User: What stands out at this site on a Cytophagales histidine kinase, of which we may have just one domain?

The target: MPKITCALLVDDDTTANFLNKRLFQKLDVAEKLLVALNGLEALQLLQANCPGPECPQLILLDINMPVMDGFEFLKAYEQLELAQRQSVVIIMLTTSLNPNDVEKVERAQITGLLNKPLTEAALRRILDEHFED

The starting nanobody: QVQLVESGGGLVQAGGSLRLSCAASGSISDLLWIGWYRQAPGKQRELVAVIVDGGKITYADSVEGRSTISSDNAKNTVYLQLSSLKPEDTAVYYCNALRRSGDLVFFRGRYWGQGTQVTVSS

Backbone model:
Amino acid sequence: MPKITCALLVDDDTTANFLNKRLFQKLDVAEKLLVALNGLEALQLLQANCPGPECPQLILLDINMPVMDGFEFLKAYEQLELAQRQSVVIIMLTTSLNPNDVEKVERAQITGLLNKPLTEAALRRILDEHFED
Amino acid sequence: QVQLVESGGGLVQAGGSLRLSCAASGSISDLLWIGWYRQAPGKQRELVAVIVDGGKITYADSVEGRSTISSDNAKNTVYLQLSSLKPEDTAVYYCNALRRSGDLVFFRGRYWGQGTQVTVSS
């Protein structure tokens, strides 16, 4: 199972952030884990750490957040002048896989969609599918 | 690793009916959904009808009440019955499947058939 340099969790739910941080630690799959509570904080962290070796390679992005939601983040992210932008794996987190929501996320041209919660099996599949050992 | 083959298209008069078939093969046990899209000349491809894992059916508003999607699991085949056809239903109809991996969907796991032409004459 691959180990990556940096992942970014974007979620306003502090319980989800705690559980997901523990999951990353248990699996020892990222050297650095950044947490943002909304889309604006996520953009600030990306601008502070990208481009470079500590730029997140994986973003786990919740849809519903205060200040700037997940779709608003993606629109702003697309306009960032980052050399690594196209190589970042982005998985959007949702509470349902209904066709309209899946279509909307797919049109944002990101990597995929996860029906919450993030599980060990899901994280392993994301890493195995998109990253090399 | 999913193959989709459509059939049943053709020329039909307005008010008529057609039944489209989509035969699915390969790694089909993990489909999140399977169904139908269409693309009319000069328009973007649009959803027509899908069967979601668990059997829930979703229809586009444009065809609700005039279409029925069904499946024959023994033949791994999904059908789209179109009725009360209008000239604006003229399009290439594509079978589409989206695989899931547990609770994940990777969008590179979307599969398309080659399409079948439906032409509705006035």

Model: A glutamate, E129, sits on the target's last helix beside the nonpolar I91 and I126. The binder's CDR3 reaches this helix and pairs backbones with a neighbouring strand, while CDR1 and CDR2 gather around target P99. Numbering is sequential along each chain. Every structure and outcome here is computed, not measured.

User: Each trial alters the parent, the best design so far. Is binder L104D worth synthesizing for tighter binding?

Model: No, it is predicted to bind far worse. The leucine rests against target L114, A122, R125 and I126, and the aspartate variant has no reliable pose. Burying a charge in this largely nonpolar spot is probably costly.

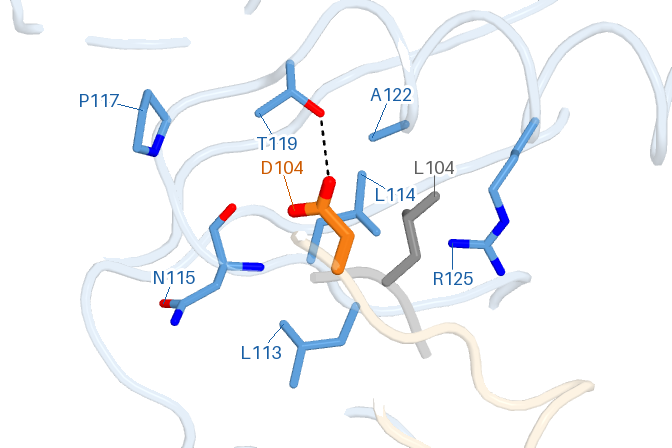
L104D near target L114, A122 and R125, with the old side chain gray, the new one orange and target residues blue. Only one of the repeated predictions is pictured each time, with dashes for its possible hydrogen bonds; some don't hold up in repeat predictions, and the text doesn't count them.

User: Is binding worse or better with S101T+F106W?

Model: Much worse, by prediction. Binder S101 hydrogen-bonds to target R125, and binder F106 lies against I91, I126, E129 and H130. Both replacements add bulk, but without a dependable model neither can be singled out.

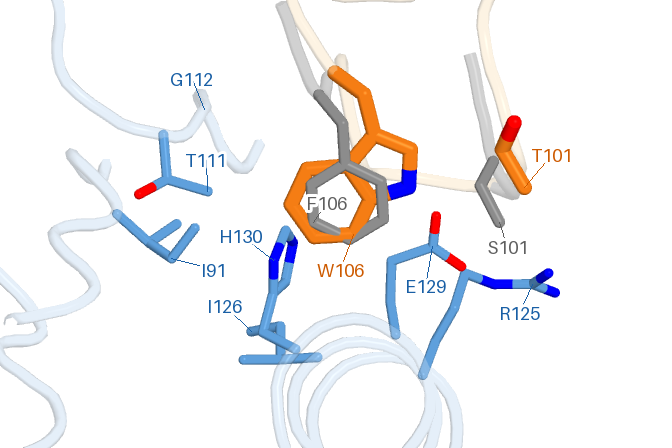
S101T+F106W with target I91, R125, I126 and H130.

User: Assume G102E is introduced. Is binding predicted to drop?

Model: Yes, sharply. Binder G102 only grazes target R125, and the variant cannot be placed confidently, so contacts don't explain this. The loop may need glycine's backbone freedom.

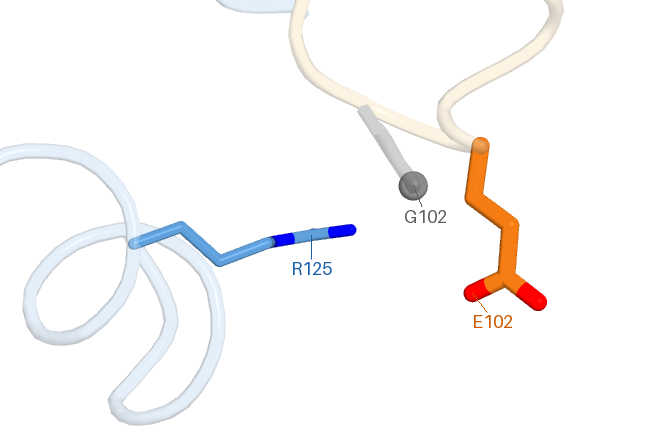
G102E beside target R125.

User: Is F106G+R108E worth making?

Model: No, expected binding is far weaker, with no trustworthy pose. Glycine removes the binder's ring from the patch around target I91 and I126. Glutamate replaces an arginine salt-bridged to target E129 with a like charge. Either could be responsible.

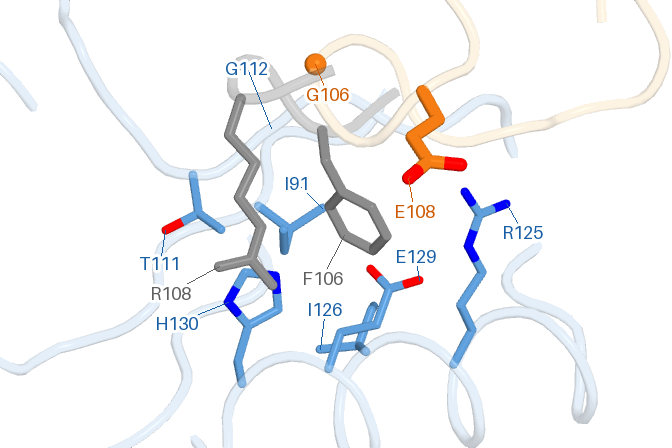
F106G+R108E with target I91, I126, E129 and H130.

User: Does D103N+R108K make binding worse or better?

Model: Better, the predictions say. Binder N103 keeps the aspartate's backbone pairing with target N115 and adds hydrogen bonds to the backbone of N115 and P117, plausibly because an amide can donate where a carboxylate cannot. Binder K108 loses arginine's bond to the backbone of target E129 but keeps the salt bridge and leans against that residue. The substitutions share the credit, and both enter the parent.

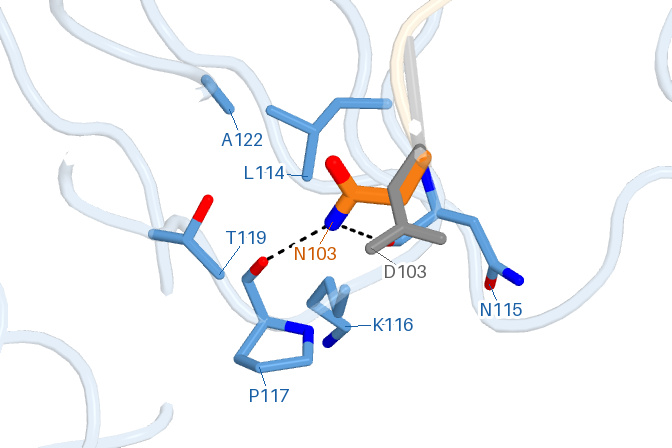
D103N near target N115, K116 and P117.

User: With F106D+F107L, is binding predicted to fall?

Model: Yes, a long way, and no convincing pose emerges. Binder F107 normally covers target V102, V105, E106 and the stretch from T111 to L113. Leucine offers less surface there, while aspartate at binder 106 brings negative charge near target E129. Both could hurt.

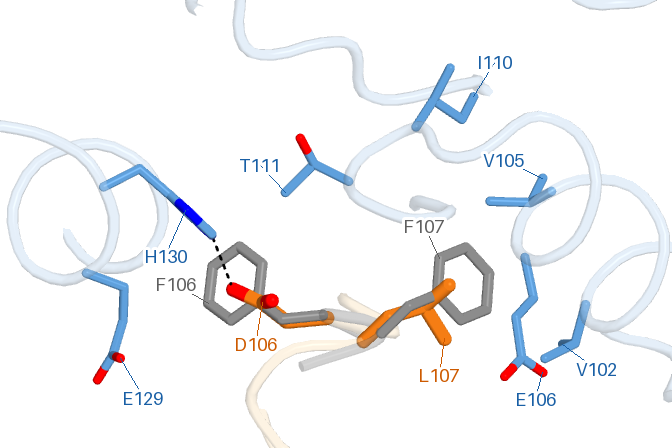
F106D+F107L with target V102, V105, E129 and H130.

User: Would T58I+F106I merit synthesis?

Model: No, it is predicted to bind worse. Binder I58, in CDR2, touches target P99 just as threonine does. Binder I106 keeps only H130 of the ring's partners. The binder also loses F107's contact with target L113 and K108's salt bridge. Isoleucine's branching close to the backbone may unsettle CDR3, though T58I is not ruled out.

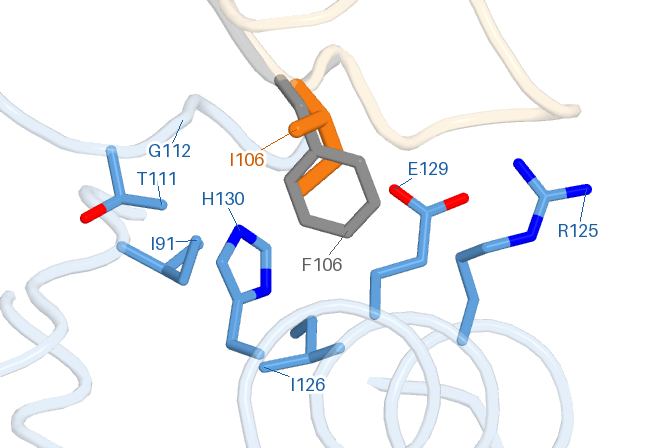
F106I near target I91, I126 and H130.

User: Worse or better with W33F+F106W?

Model: Neither; computed binding is about unchanged. Binder F33, in CDR1, still meets target P99 and V102. Binder W106 trades target R125 for T111 and keeps the other contacts, while binder L104 gains A122. Tryptophan apparently fits, which casts suspicion on S101T, or the combination, in the earlier trial. The parent stays.

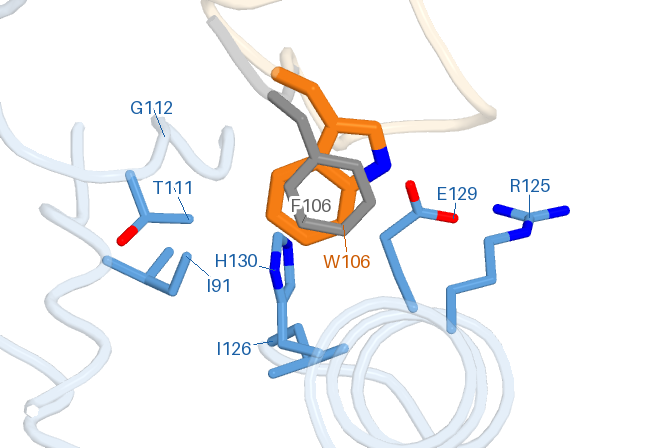
F106W with target I91, T111, I126 and H130.

User: Suppose F106W+F107M goes in. Is a drop predicted?

Model: Yes, a plain one. Binder W106 sits as in the previous trial. Binder M107 keeps the backbone bond to target T111 but packs only against V105 and E106, giving up V102, G112 and L113. New contacts from binder L98 to target V102 and binder L104 to A122 don't appear to compensate. Methionine is the likelier cause.

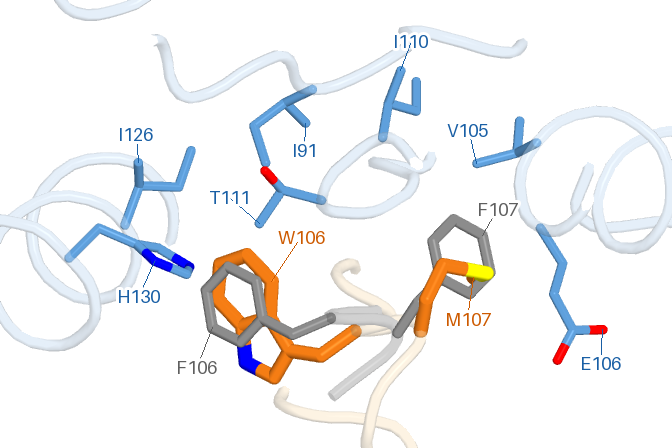
F106W+F107M with target I91, V105, E106 and H130.

User: Is G109Y worth synthesizing?

Model: Yes, likely so, as predicted binding improves. Binder G109 has no consistent contact, whereas tyrosine lies against target E129 and hydrogen-bonds to it. A ring bearing a hydroxyl seems well suited to both the glutamate's carbon chain and its carboxylate. Y109 joins the parent.

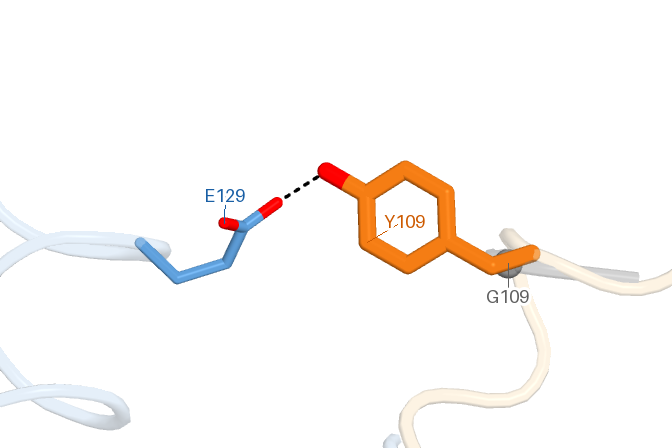
G109Y beside target E129.

User: Is binding worse or better with L32Y?

Model: Worse, as modelled. Binder L32, in CDR1, touches target L97. Tyrosine keeps that contact, hydrogen-bonds to the L97 backbone and reaches V102, but binder R110 loses its salt bridge to target E103. The larger ring may shift the binder enough to cost more than it gains.

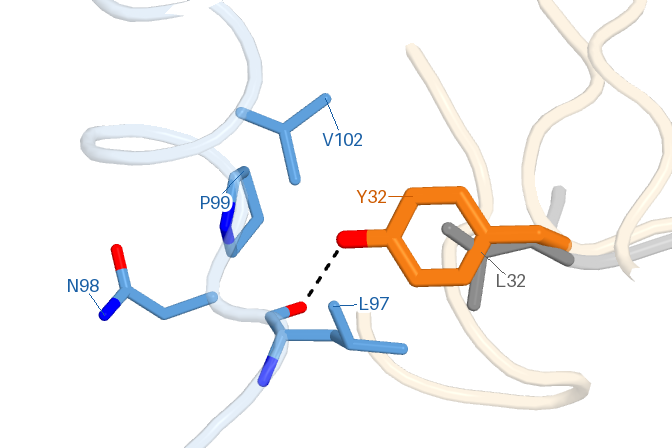
L32Y near target L97, P99 and V102.

User: Assume F106W+F107M is introduced into the parent carrying Y109. Is binding predicted to drop?

Model: Yes, again. Binder W106 makes the same exchange of target R125 for T111. Binder M107 now reaches target V102 and T111 as well as V105 and E106, but still misses G112 and L113. Binder Y109 also stops packing against target E129, suggesting that the disturbance spreads along the loop.

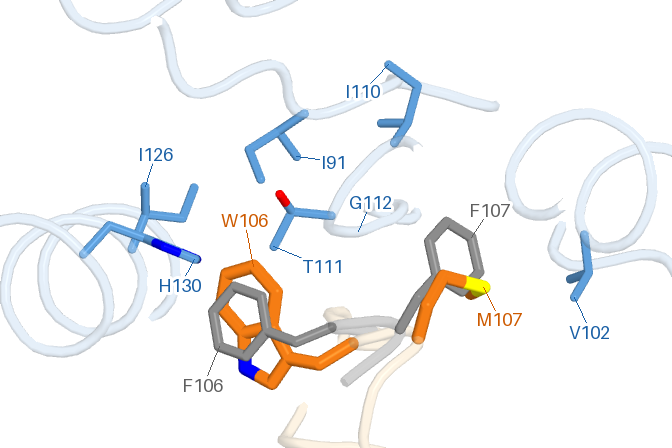
F106W+F107M with target I91, V102, T111 and H130.

User: Is F106L worth making?

Model: Probably not; predicted binding looks unchanged. Leucine retains target E129 and H130 but lets go of I91, R125 and I126, while binder K108 gains a bond to the E129 backbone. That may offset the lost packing, so a ring seems optional here. The parent keeps F106.

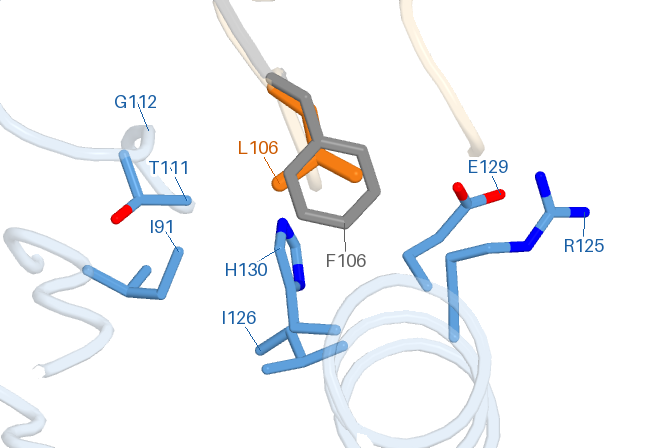
F106L with target I91, I126, E129 and H130.

User: Does R110Y leave binding worse or better?

Model: Worse, according to the prediction. Binder R110 forms salt bridges with target E103 and E106. Tyrosine hydrogen-bonds to E103 and touches E106, but has no charge to offer. Binder Y37 loses its bond to target E103, and T58 leaves P99, although framework Q44 and R45 gain bonds to target R107. This acidic pair appears to prefer a cation.

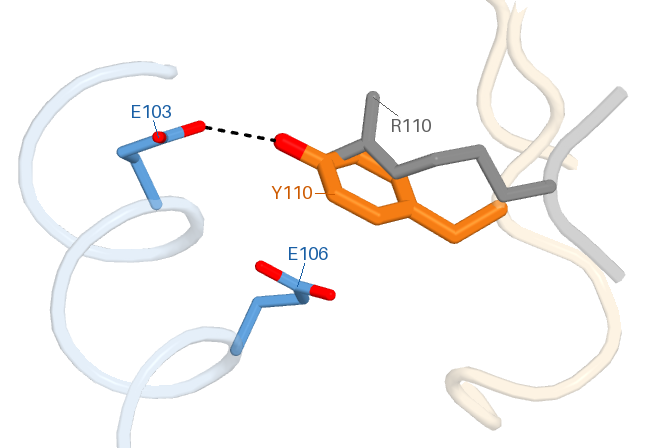
R110Y facing target E103 and E106.

User: With F107M alone, is binding predicted to decline?

Model: Yes, it is. Methionine keeps target V102, V105, E106 and the backbone bond to T111, and also packs against T111, but again misses G112 and L113. Binder V52 loses target P99 too. F107M could therefore account for both F106W+F107M results, probably because a flexible chain fills this hollow less well than a flat ring.

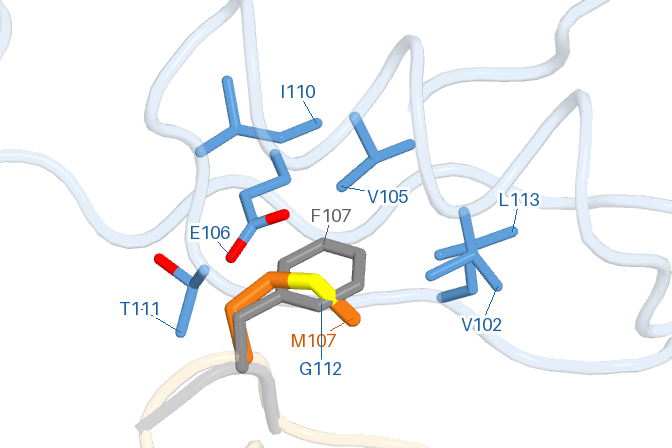
F107M with target V102, V105, G112 and L113.

User: Is N103T+F107W worth synthesizing?

Model: No, it is expected to bind far worse. Binder T103 keeps the backbone pairing with target N115 but lacks asparagine's extra bonds. Binder W107 loses target L113 and the T111 backbone bond, bonding to the I110 backbone instead. Binder V105 gains target L97, but R110's salt bridge to E103 breaks. Tryptophan may be too large, though the two effects cannot be separated.

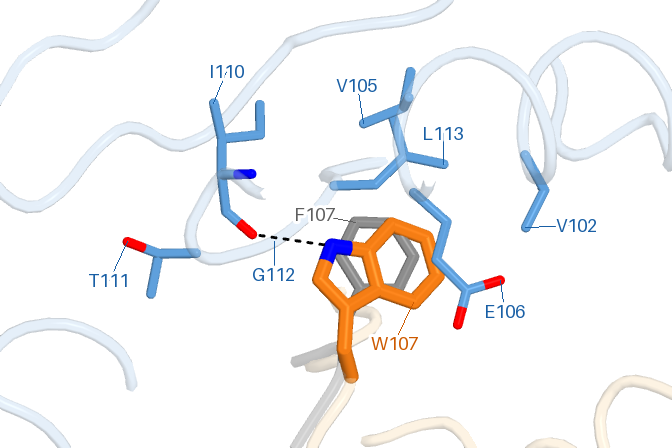
F107W with target V102, I110, T111 and L113.

User: Which design comes out best overall?

Model: The one with D103N+R108K+G109Y. It is predicted to bind far better than the start, with moderate confidence in the modelled interface.

Its sequence: QVQLVESGGGLVQAGGSLRLSCAASGSISDLLWIGWYRQAPGKQRELVAVIVDGGKITYADSVEGRSTISSDNAKNTVYLQLSSLKPEDTAVYYCNALRRSGNLVFFKYRYWGQGTQVTVSS

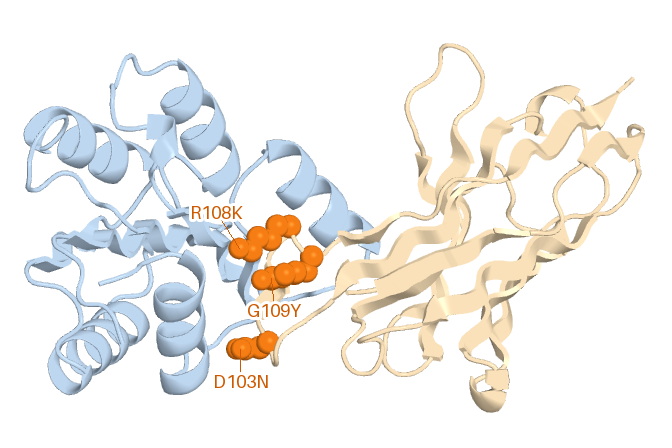
The final complex, with the target pale blue, the binder pale orange and side chains differing from the start as orange spheres.

User: What does this target want from a binder?

Model: The predictions favor a CDR3 whose residues 103, 105 and 107 pair backbones with target N115, L113 and T111. Along it, they favor a nonpolar leucine at binder 104 and phenylalanine at 107. Binder 106 is more forgiving: phenylalanine, leucine and, alongside W33F, tryptophan all serve.

Around that core, they favor asparagine at binder 103 together with lysine at 108, a tyrosine at 109 joining that lysine on target E129, and arginine at 110 for target E103 and E106. Binder L32, W33, V50, V52 and T58 supply packing around target L97 and P99.

On the binder, they argue against acids at 102 and 104, tyrosine at 32 or 110, and methionine at 107. With less certainty, since these come only in pairs, they also disfavor threonine at 101 or 103, glycine, aspartate or isoleucine at 106, leucine or tryptophan at 107, and glutamate at 108.